A phenylalanine set among acidic residues near the C terminus is the most distinctive residue of this site on a DUF7716 domain-containing protein from Pseudomonas. The binder is an antibody Fv, numbered sequentially along each chain. Nothing here is measured: the structures are computed, and the effect of each mutation is inferred from how a model rates the interface.

Target: MLMSKINTKESTTIASVIEAVQSGSVNIDDLCVYAEEDVDDISLELICYLDEYPTVSGDIEVFSDFVVSNNLELVYYGQQFKDVVINVLSQKKSASLEEVLSALNYYLENDDFLEVN

Starting design: VH: EVQLLESGPELVRLGASVKVSCKASGYSFDDDDFYWVKQSHGKSLEWIGYIKLIYNFISYNQKFKGKATLTVDKSSSTAFMHLNSLTSEDSAVYYCARSSSTENDIIGIDYWGQGTSVTVSS VL: DIVMTQAAPSVPVTPGESVSISCRSSKSLKLGGGRSLLYWFLQRPGQSPQLLIYRVSNRYSGVPDRFSGSGSGTAFTLRISKVEAEDVGVYYCMQLYKVPYTFGGGTKLDVK

Predicted complex (target, then binder):
């Protein structure tokens, strides 16, 4: 399957973001994952957007106009997202979307990497 | 027998570039992760980066972003590392290495090239 | 970055003696299921590194059973029982837990 480009400020899914990070077609280090709702766990079908990191003014995070105007919630920092994908791929040659998703949710809950064997 | 053969020693001038090659033989090239490692004289080993061929995925140590560029040529089963804008701090031995795994087990970095000595002179 | 520390830069040993080489990480290398991503390499004089132990305690193919690894989380040990003259070289630990992957500073085994 061709992994399409992921554009910032356009709707996509967690599944598409995982595929794009795995294939190297997006460098998520400089981006964050945002969604229209605050969730405890992400799902492959969750509608999400990639946009810039918030800036810091004093002790406060300041989000982009896009994030604020659309009432989006930050659900994943891109550096952490990529770190999780890399860790999964250091454990297995390849990984299913479900395995990567499980590791992403584990990291959100535990600040730690899931063993995926 | 699995072998990784690196290109020979390089003596290069300040500000120049060098390209180190690592030719793989004795196995299927397409499934491997290829690592590059620097060893400066009298010092420990530093991970430069790797390429995971199954995904066309490249990860760099931030220290070497902009200094090193990793590529592969699948038709010749050869991995390459390009170092630019050389300084005396780039004088070192550079190793390529392969990470292998079984379906259920990750063995790690198990085959190493012989190393390529790069000496940067004024 | 995860710092890997080998506190002893050199250990003299007489053939037939046993030795332990220590390695510590600045952060836990332990995955949620309990395994730690810690590896041991030997670099003999004039040679490339060679893998000895993967994931803490698993001997790589062809490595003699006098080599063993142990530890978890942040503290790891390579033990060599009944050292032989061919064991001379520098021993490195390495973590493959989180990029950038990092090596310890090395421990030279000086076989008398």
């Amino acid at each position: 399957m061709l992994m399409s480009k992921i554009n910032t400020k356009e709707s996509t899914t967690i599944a598409s973001v995982i595929e794009a990070v795995q294939s190297g077609s997006v460098n998520i280090d400089d981006l964050c994952v945002y969604a229209e709702e605050d969730v405890d766990d992400i799902s492959l079908e969750l509608i999400c957007y990639l946009d810039e990191y918030p800036t810091v003014s004093g002790d406060i995070e300041v989000f982009s106009d896009f994030v604020v105007s659309n009432n989006l919630e930050l659900v994943y920092y891109g550096q952490q997202f990529k770190d999780v994908v890399i860790n999964v791929l250091s454990q297995k040659k390849s990984a299913s979307l479900e395995e990567v998703l499980s590791a992403l949710n584990y990291y959100l809950e535990n600040d730690d990497f899931l063993e995926v064997n | 027998e699995v072998q990784l053969l690196e290109s020979g020693p390089e003596l290069v001038r300040l500000g120049a570039s060098v390209k180190v090659s690592c030719k793989a033989s004795g196995y299927s090239f397409d499934d491997d992760d290829f690592y590059w490692v620097k060893q400066s004289h009298g010092k420990s080993l530093e991970w430069i980066g790797y390429i995971k061929l199954i995904y066309n995925f490249i990860s760099y140590n931030q220290k070497f972003k902009g200094k090193a560029t990793l590529t592969v040529d699948k038709s010749s089963s050869t991995a390459f590392m390009h170092l630019n804008s050389l300084t005396s701090e780039d004088s070192a031995v550079y190793y390529c290495a392969r990470s292998s795994s079984t379906e259920n087990d990750i063995i790690g970095i198990d085959y190493w090239g012989q190393g390529t000595s790069v000496t940067v002179s004024s | 970055d995860i710092v890997m520390t080998q506190a002893a830069p050199s250990v003299p040993v007489t053939p037939g003696e046993s030795v332990s080489i220590s390695c510590r990480s600045s952060k836990s290398l332990k995955l949620g299921g309990g395994r730690s991503l810690l590896y041991w390499f030997l670099q003999r004089p004039g040679q490339s590194p060679q893998l000895l132990i993967y994931r803490v305690s698993n001997r790589y193919s062809g490595v003699p059973d006098r080599f063993s690894g142990s530890g978890s989380g942040t503290a790891f040990t390579l033990r060599i029982s009944k050292v032989e003259a061919e064991d001379v070289g520098v021993y490195y630990c390495m973590q493959l837990y989180k990029v950038p992957y990092t090596f310890g500073g090395g421990t030279k085994l000086d076989v008398k």

In the starting model, light-chain L31, Y97 and K98 gather around that phenylalanine, target F113, while light-chain R35 pairs with target E115. Heavy-chain Y55 and F57 and light-chain V99 lie against the helix spanning target K82 to Q91, and heavy-chain I106 rests where it runs into a loop. This design is the first baseline, and each mutant is compared with the baseline from which it is made.

Heavy-chain N56P, in CDR-H2, gives a predicted loss. The asparagine only grazes target S23, and the proline grazes G24 instead. Nearby, heavy-chain K52 lets go of target L89 and heavy-chain Y55 leaves target Q22, which suggests that proline's constrained backbone disturbs the loop.

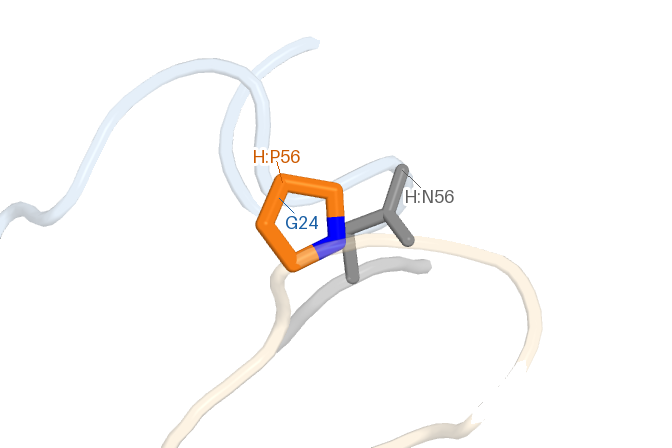
Heavy-chain N56P near target G24, with the old binder laid onto the new pose; in the close-ups the old side chain is gray, the new one orange and target residues blue. In every panel, a dashed line is a polar contact in that particular model; the text counts only contacts that most of the models share.

With heavy-chain D31E, in CDR-H1, predicted binding is essentially unchanged. The longer side chain turns a glancing contact with target K93 into a salt bridge. Such a pair may gain little over leaving both charges in water.

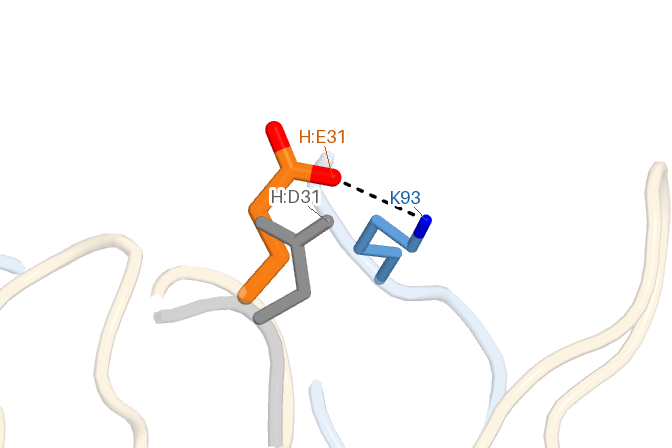
Heavy-chain D31E and target K93.

Heavy-chain I106P in CDR-H3, combined with light-chain R35N in CDR-L1, is expected to leave affinity about the same. Of target S90, Q91 and K92, which the isoleucine covers, proline retains only Q91. The asparagine replaces the salt bridge to target E115 with a hydrogen bond. The two effects may be small or may cancel.

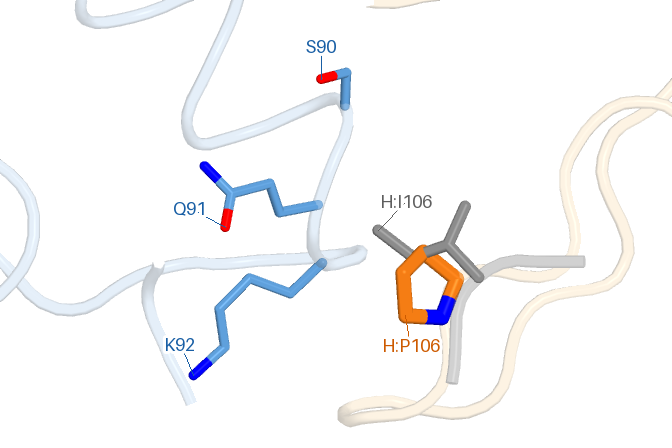
Heavy-chain I106P with target S90, Q91 and K92.

Heavy-chain D105N, in CDR-H3, yields a predicted gain and becomes the baseline. The aspartate has no stable contact, and the asparagine only brushes target Q91, K92 and V116. However, neighbouring heavy-chain N104 now packs against target K92 and forms a backbone hydrogen bond with K93, which also bonds to heavy-chain D31. Removing a negative charge near the target's acidic tail plausibly lets the loop settle closer.

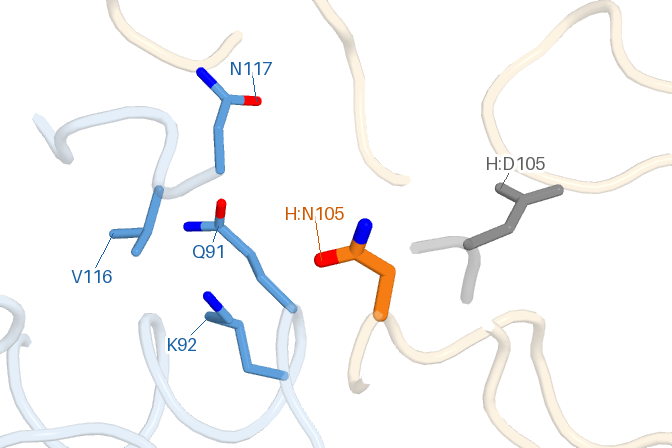
Heavy-chain D105N with target Q91, K92, V116 and N117.

Predicted binding is much weaker when heavy-chain N105K and I106D are made together in CDR-H3. The model cannot place this mutant with confidence. In the baseline, I106 lies along target S90 to K93 and bonds to the Q91 backbone. Aspartate would put a charge on that packing surface, and lysine would approach target K92, so either could be responsible.

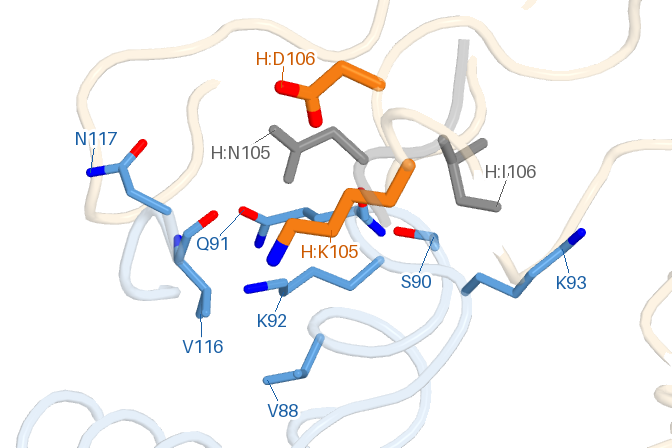
Heavy-chain N105K and I106D laid onto the baseline pose, with target V88, S90 to K93, V116 and N117.

Light-chain V99A, in CDR-L3, brings a large predicted loss. Valine packs against target I86, whereas alanine makes no lasting contact. The shorter side chain probably leaves this hydrophobic spot on the helix poorly covered.

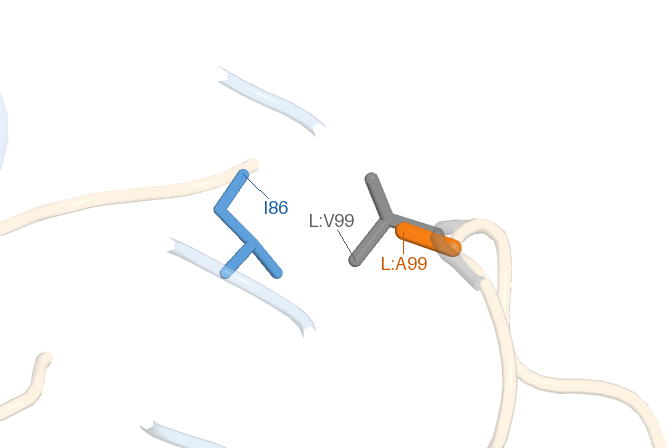
Light-chain V99A and target I86.

The mutant carrying heavy-chain N104Y in CDR-H3 and light-chain K30H in CDR-L1 is expected to be a far weaker binder. N104 hydrogen-bonds to the backbone of target K93 and S94 and to the S94 side chain, while tyrosine merely skims Q91, K92 and N117. Light-chain position 30 stays marginal, near target D112, with either residue. The lost asparagine bonds are the likelier cause, although the mutations are not separated.

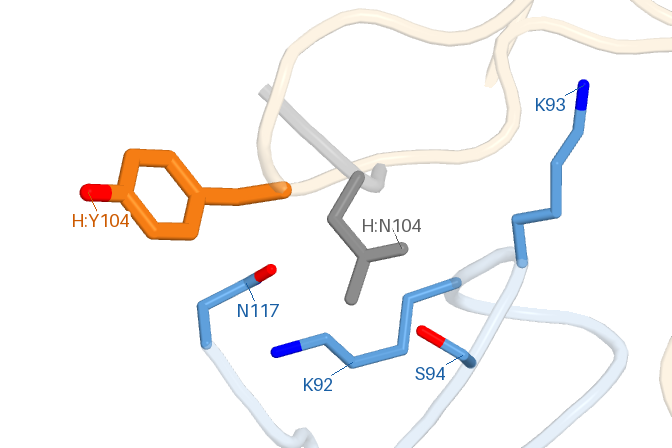
Heavy-chain N104Y with target K92, K93, S94 and N117.

Heavy-chain R98P, at the base of CDR-H3, together with light-chain Y97D in CDR-L3, is expected to reduce affinity sharply. No reliable pose emerges. R98 has no steady target contact, but proline could distort the loop it supports. Y97 packs against target F113 and bonds through its backbone to N87, and aspartate would replace its ring with a negative charge near target D112.

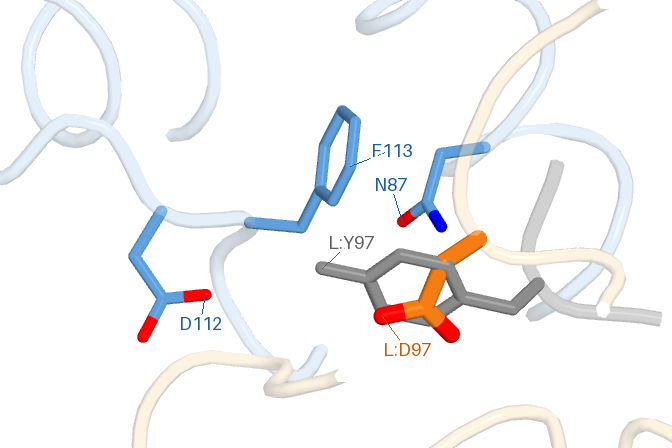
Light-chain Y97D with target N87, D112 and F113.

Pairing heavy-chain N104H in CDR-H3 with light-chain G32E in CDR-L1 gives a predicted loss. Like tyrosine, histidine fails to reproduce the bonds to target K93 and S94. The glutamate keeps the glycine's backbone bond to target F113 and adds packing on Y106 and L114, but light-chain L31 slips off F113. The added contacts apparently do not make up for those lost.

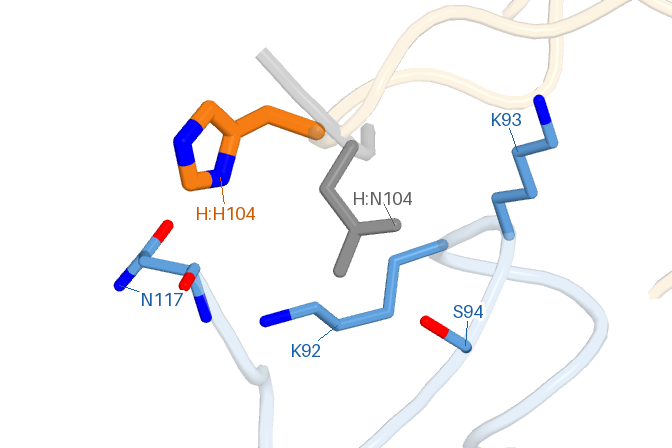
Heavy-chain N104H with target K92, K93, S94 and N117.

Heavy-chain N56S, in CDR-H2, makes no appreciable difference to predicted binding. Serine, like asparagine, sits at the fringe of target S23. This position seems to accept a small polar residue more readily than proline.

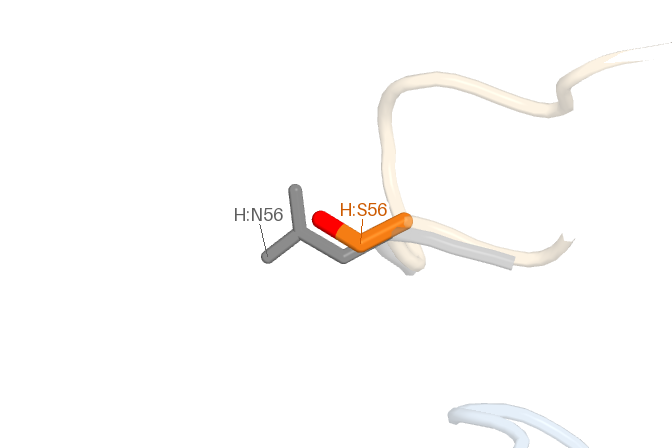
Heavy-chain N56S, with no target residue near enough to be drawn.

For heavy-chain S101T in CDR-H3 with light-chain L31I in CDR-L1, predicted binding is weaker. Threonine packs on target K93 as serine does, though heavy-chain D31 loses its bond to that lysine. Leucine reaches target Q91, F113 and E115, and isoleucine keeps only E115. Branching closer to the backbone may fit this spot poorly, but the threonine could also contribute.

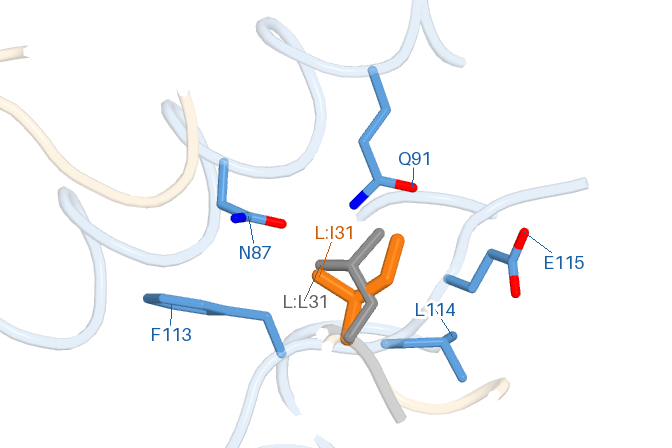
Light-chain L31I with target N87, Q91, F113, L114 and E115.

Light-chain R35S, in CDR-L1, is expected to enhance affinity and is carried into the baseline. Serine keeps the backbone bond to target E115 and exchanges the arginine's salt bridge and packing for a side-chain hydrogen bond. Light-chain R55, in CDR-L2, now forms a salt bridge with E115, so the smaller residue may make room for another partner. The earlier R35N mutant also gives up the original bridge with no net predicted loss.

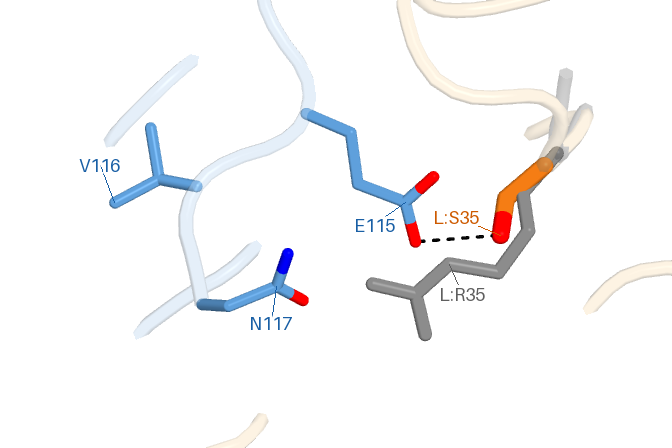
Light-chain R35S with target E115, V116 and N117.

Light-chain V99A and Y101F, both in CDR-L3, together produce a predicted gain, and both enter the baseline. Y101 only skirts target I86 and S90, whereas phenylalanine packs on I86, as does the alanine. Heavy-chain F57 also shifts from target K82 toward V21. Because V99A alone gives a large predicted loss on the previous baseline, its effect appears to depend on its surroundings. Losing the tyrosine hydroxyl may let the ring move in beside the smaller residue, but Y101F is not tested alone.

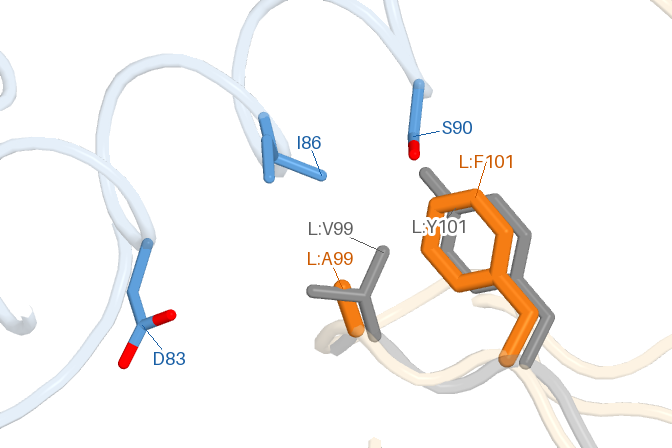
Light-chain Y101F and V99A with target D83, I86 and S90.

Heavy-chain D31E in CDR-H1 with heavy-chain F57Y in CDR-H2 is expected to be a much weaker binder. F57 nestles among target V21, Q22, V85, I86 and L89, while tyrosine moves out to S23 and G24. The glutamate loses the backbone bond to target K93, and heavy-chain K65 loses its salt bridge with target D29. Since D31E alone is neutral in the starting design, the likelier explanation is that a hydroxyl does not suit this largely hydrophobic pocket.

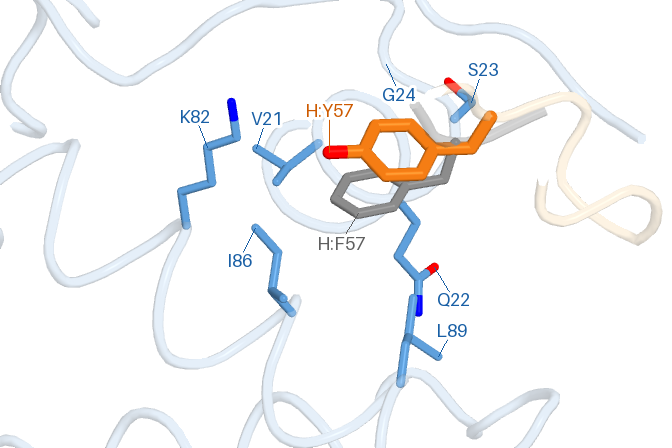
Heavy-chain F57Y with target V21 to G24, K82, I86 and L89.

A large predicted loss follows heavy-chain N104L, in CDR-H3. The model finds no convincing arrangement for the complex. Leucine is close to asparagine in size but cannot make its side-chain hydrogen bonds to target K93 and S94. This single mutation supports the inference from tyrosine and histidine that the position needs a compact amide.

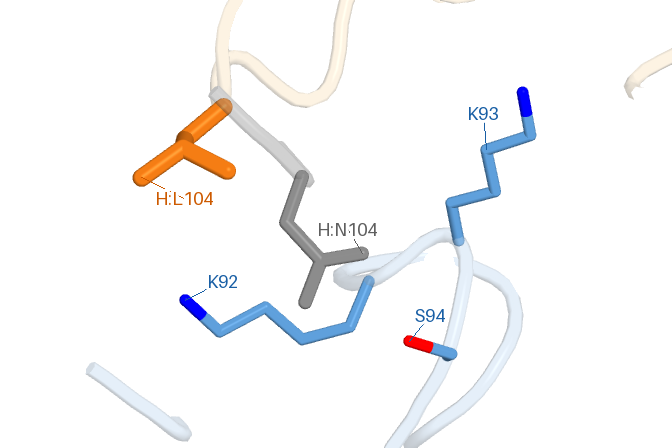
Heavy-chain N104L laid onto the baseline pose, with target K92, K93 and S94.

Heavy-chain Y50L, in CDR-H2, is expected to reduce affinity. The tyrosine has only a faint contact with target I86, and leucine has no persistent one. Heavy-chain D31 loses its bond to target K93, while heavy-chain K52 gains bonds to the backbone of target K92 and K93. These changes do not clearly explain the result.

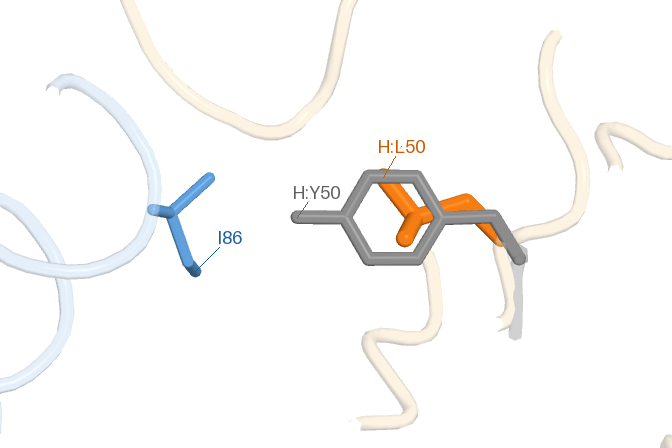
Heavy-chain Y50L and target I86.

The best design carries heavy-chain D105N and light-chain R35S, V99A and Y101F. Its interface is modelled with confidence, and its predicted binding is far stronger than that of the starting design.

Final design: VH: EVQLLESGPELVRLGASVKVSCKASGYSFDDDDFYWVKQSHGKSLEWIGYIKLIYNFISYNQKFKGKATLTVDKSSSTAFMHLNSLTSEDSAVYYCARSSSTENNIIGIDYWGQGTSVTVSS VL: DIVMTQAAPSVPVTPGESVSISCRSSKSLKLGGGSSLLYWFLQRPGQSPQLLIYRVSNRYSGVPDRFSGSGSGTAFTLRISKVEAEDVGVYYCMQLYKAPFTFGGGTKLDVK

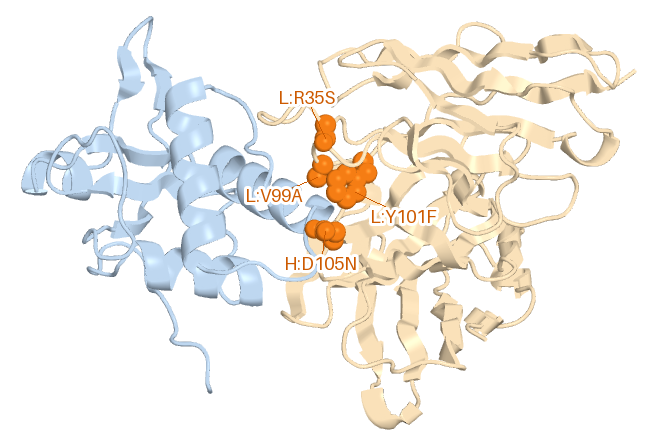
The final complex, with the target in pale blue, the binder in pale orange and side chains that differ from the start as orange spheres.

Against this target, the predictions favor nonpolar cover for the helix around I86 and L89, supplied by phenylalanine at heavy-chain 57 and the light-chain A99 and F101 pair. Along the target stretch from Q91 to S94, they favor asparagine at heavy-chain 104 for hydrogen bonding, neutral asparagine over aspartate at 105, and uncharged packing at 106. At the target's tail, they favor keeping light-chain L31 and Y97 against F113, with a small polar residue at light-chain 35 beside E115. They weigh against rings or leucine at heavy-chain 104, proline at heavy-chain 56, leucine at heavy-chain 50, shortening light-chain V99 on its own and, less certainly, a hydroxyl on heavy-chain F57. Fit and backbone hydrogen bonding appear to count for more here than any one salt bridge.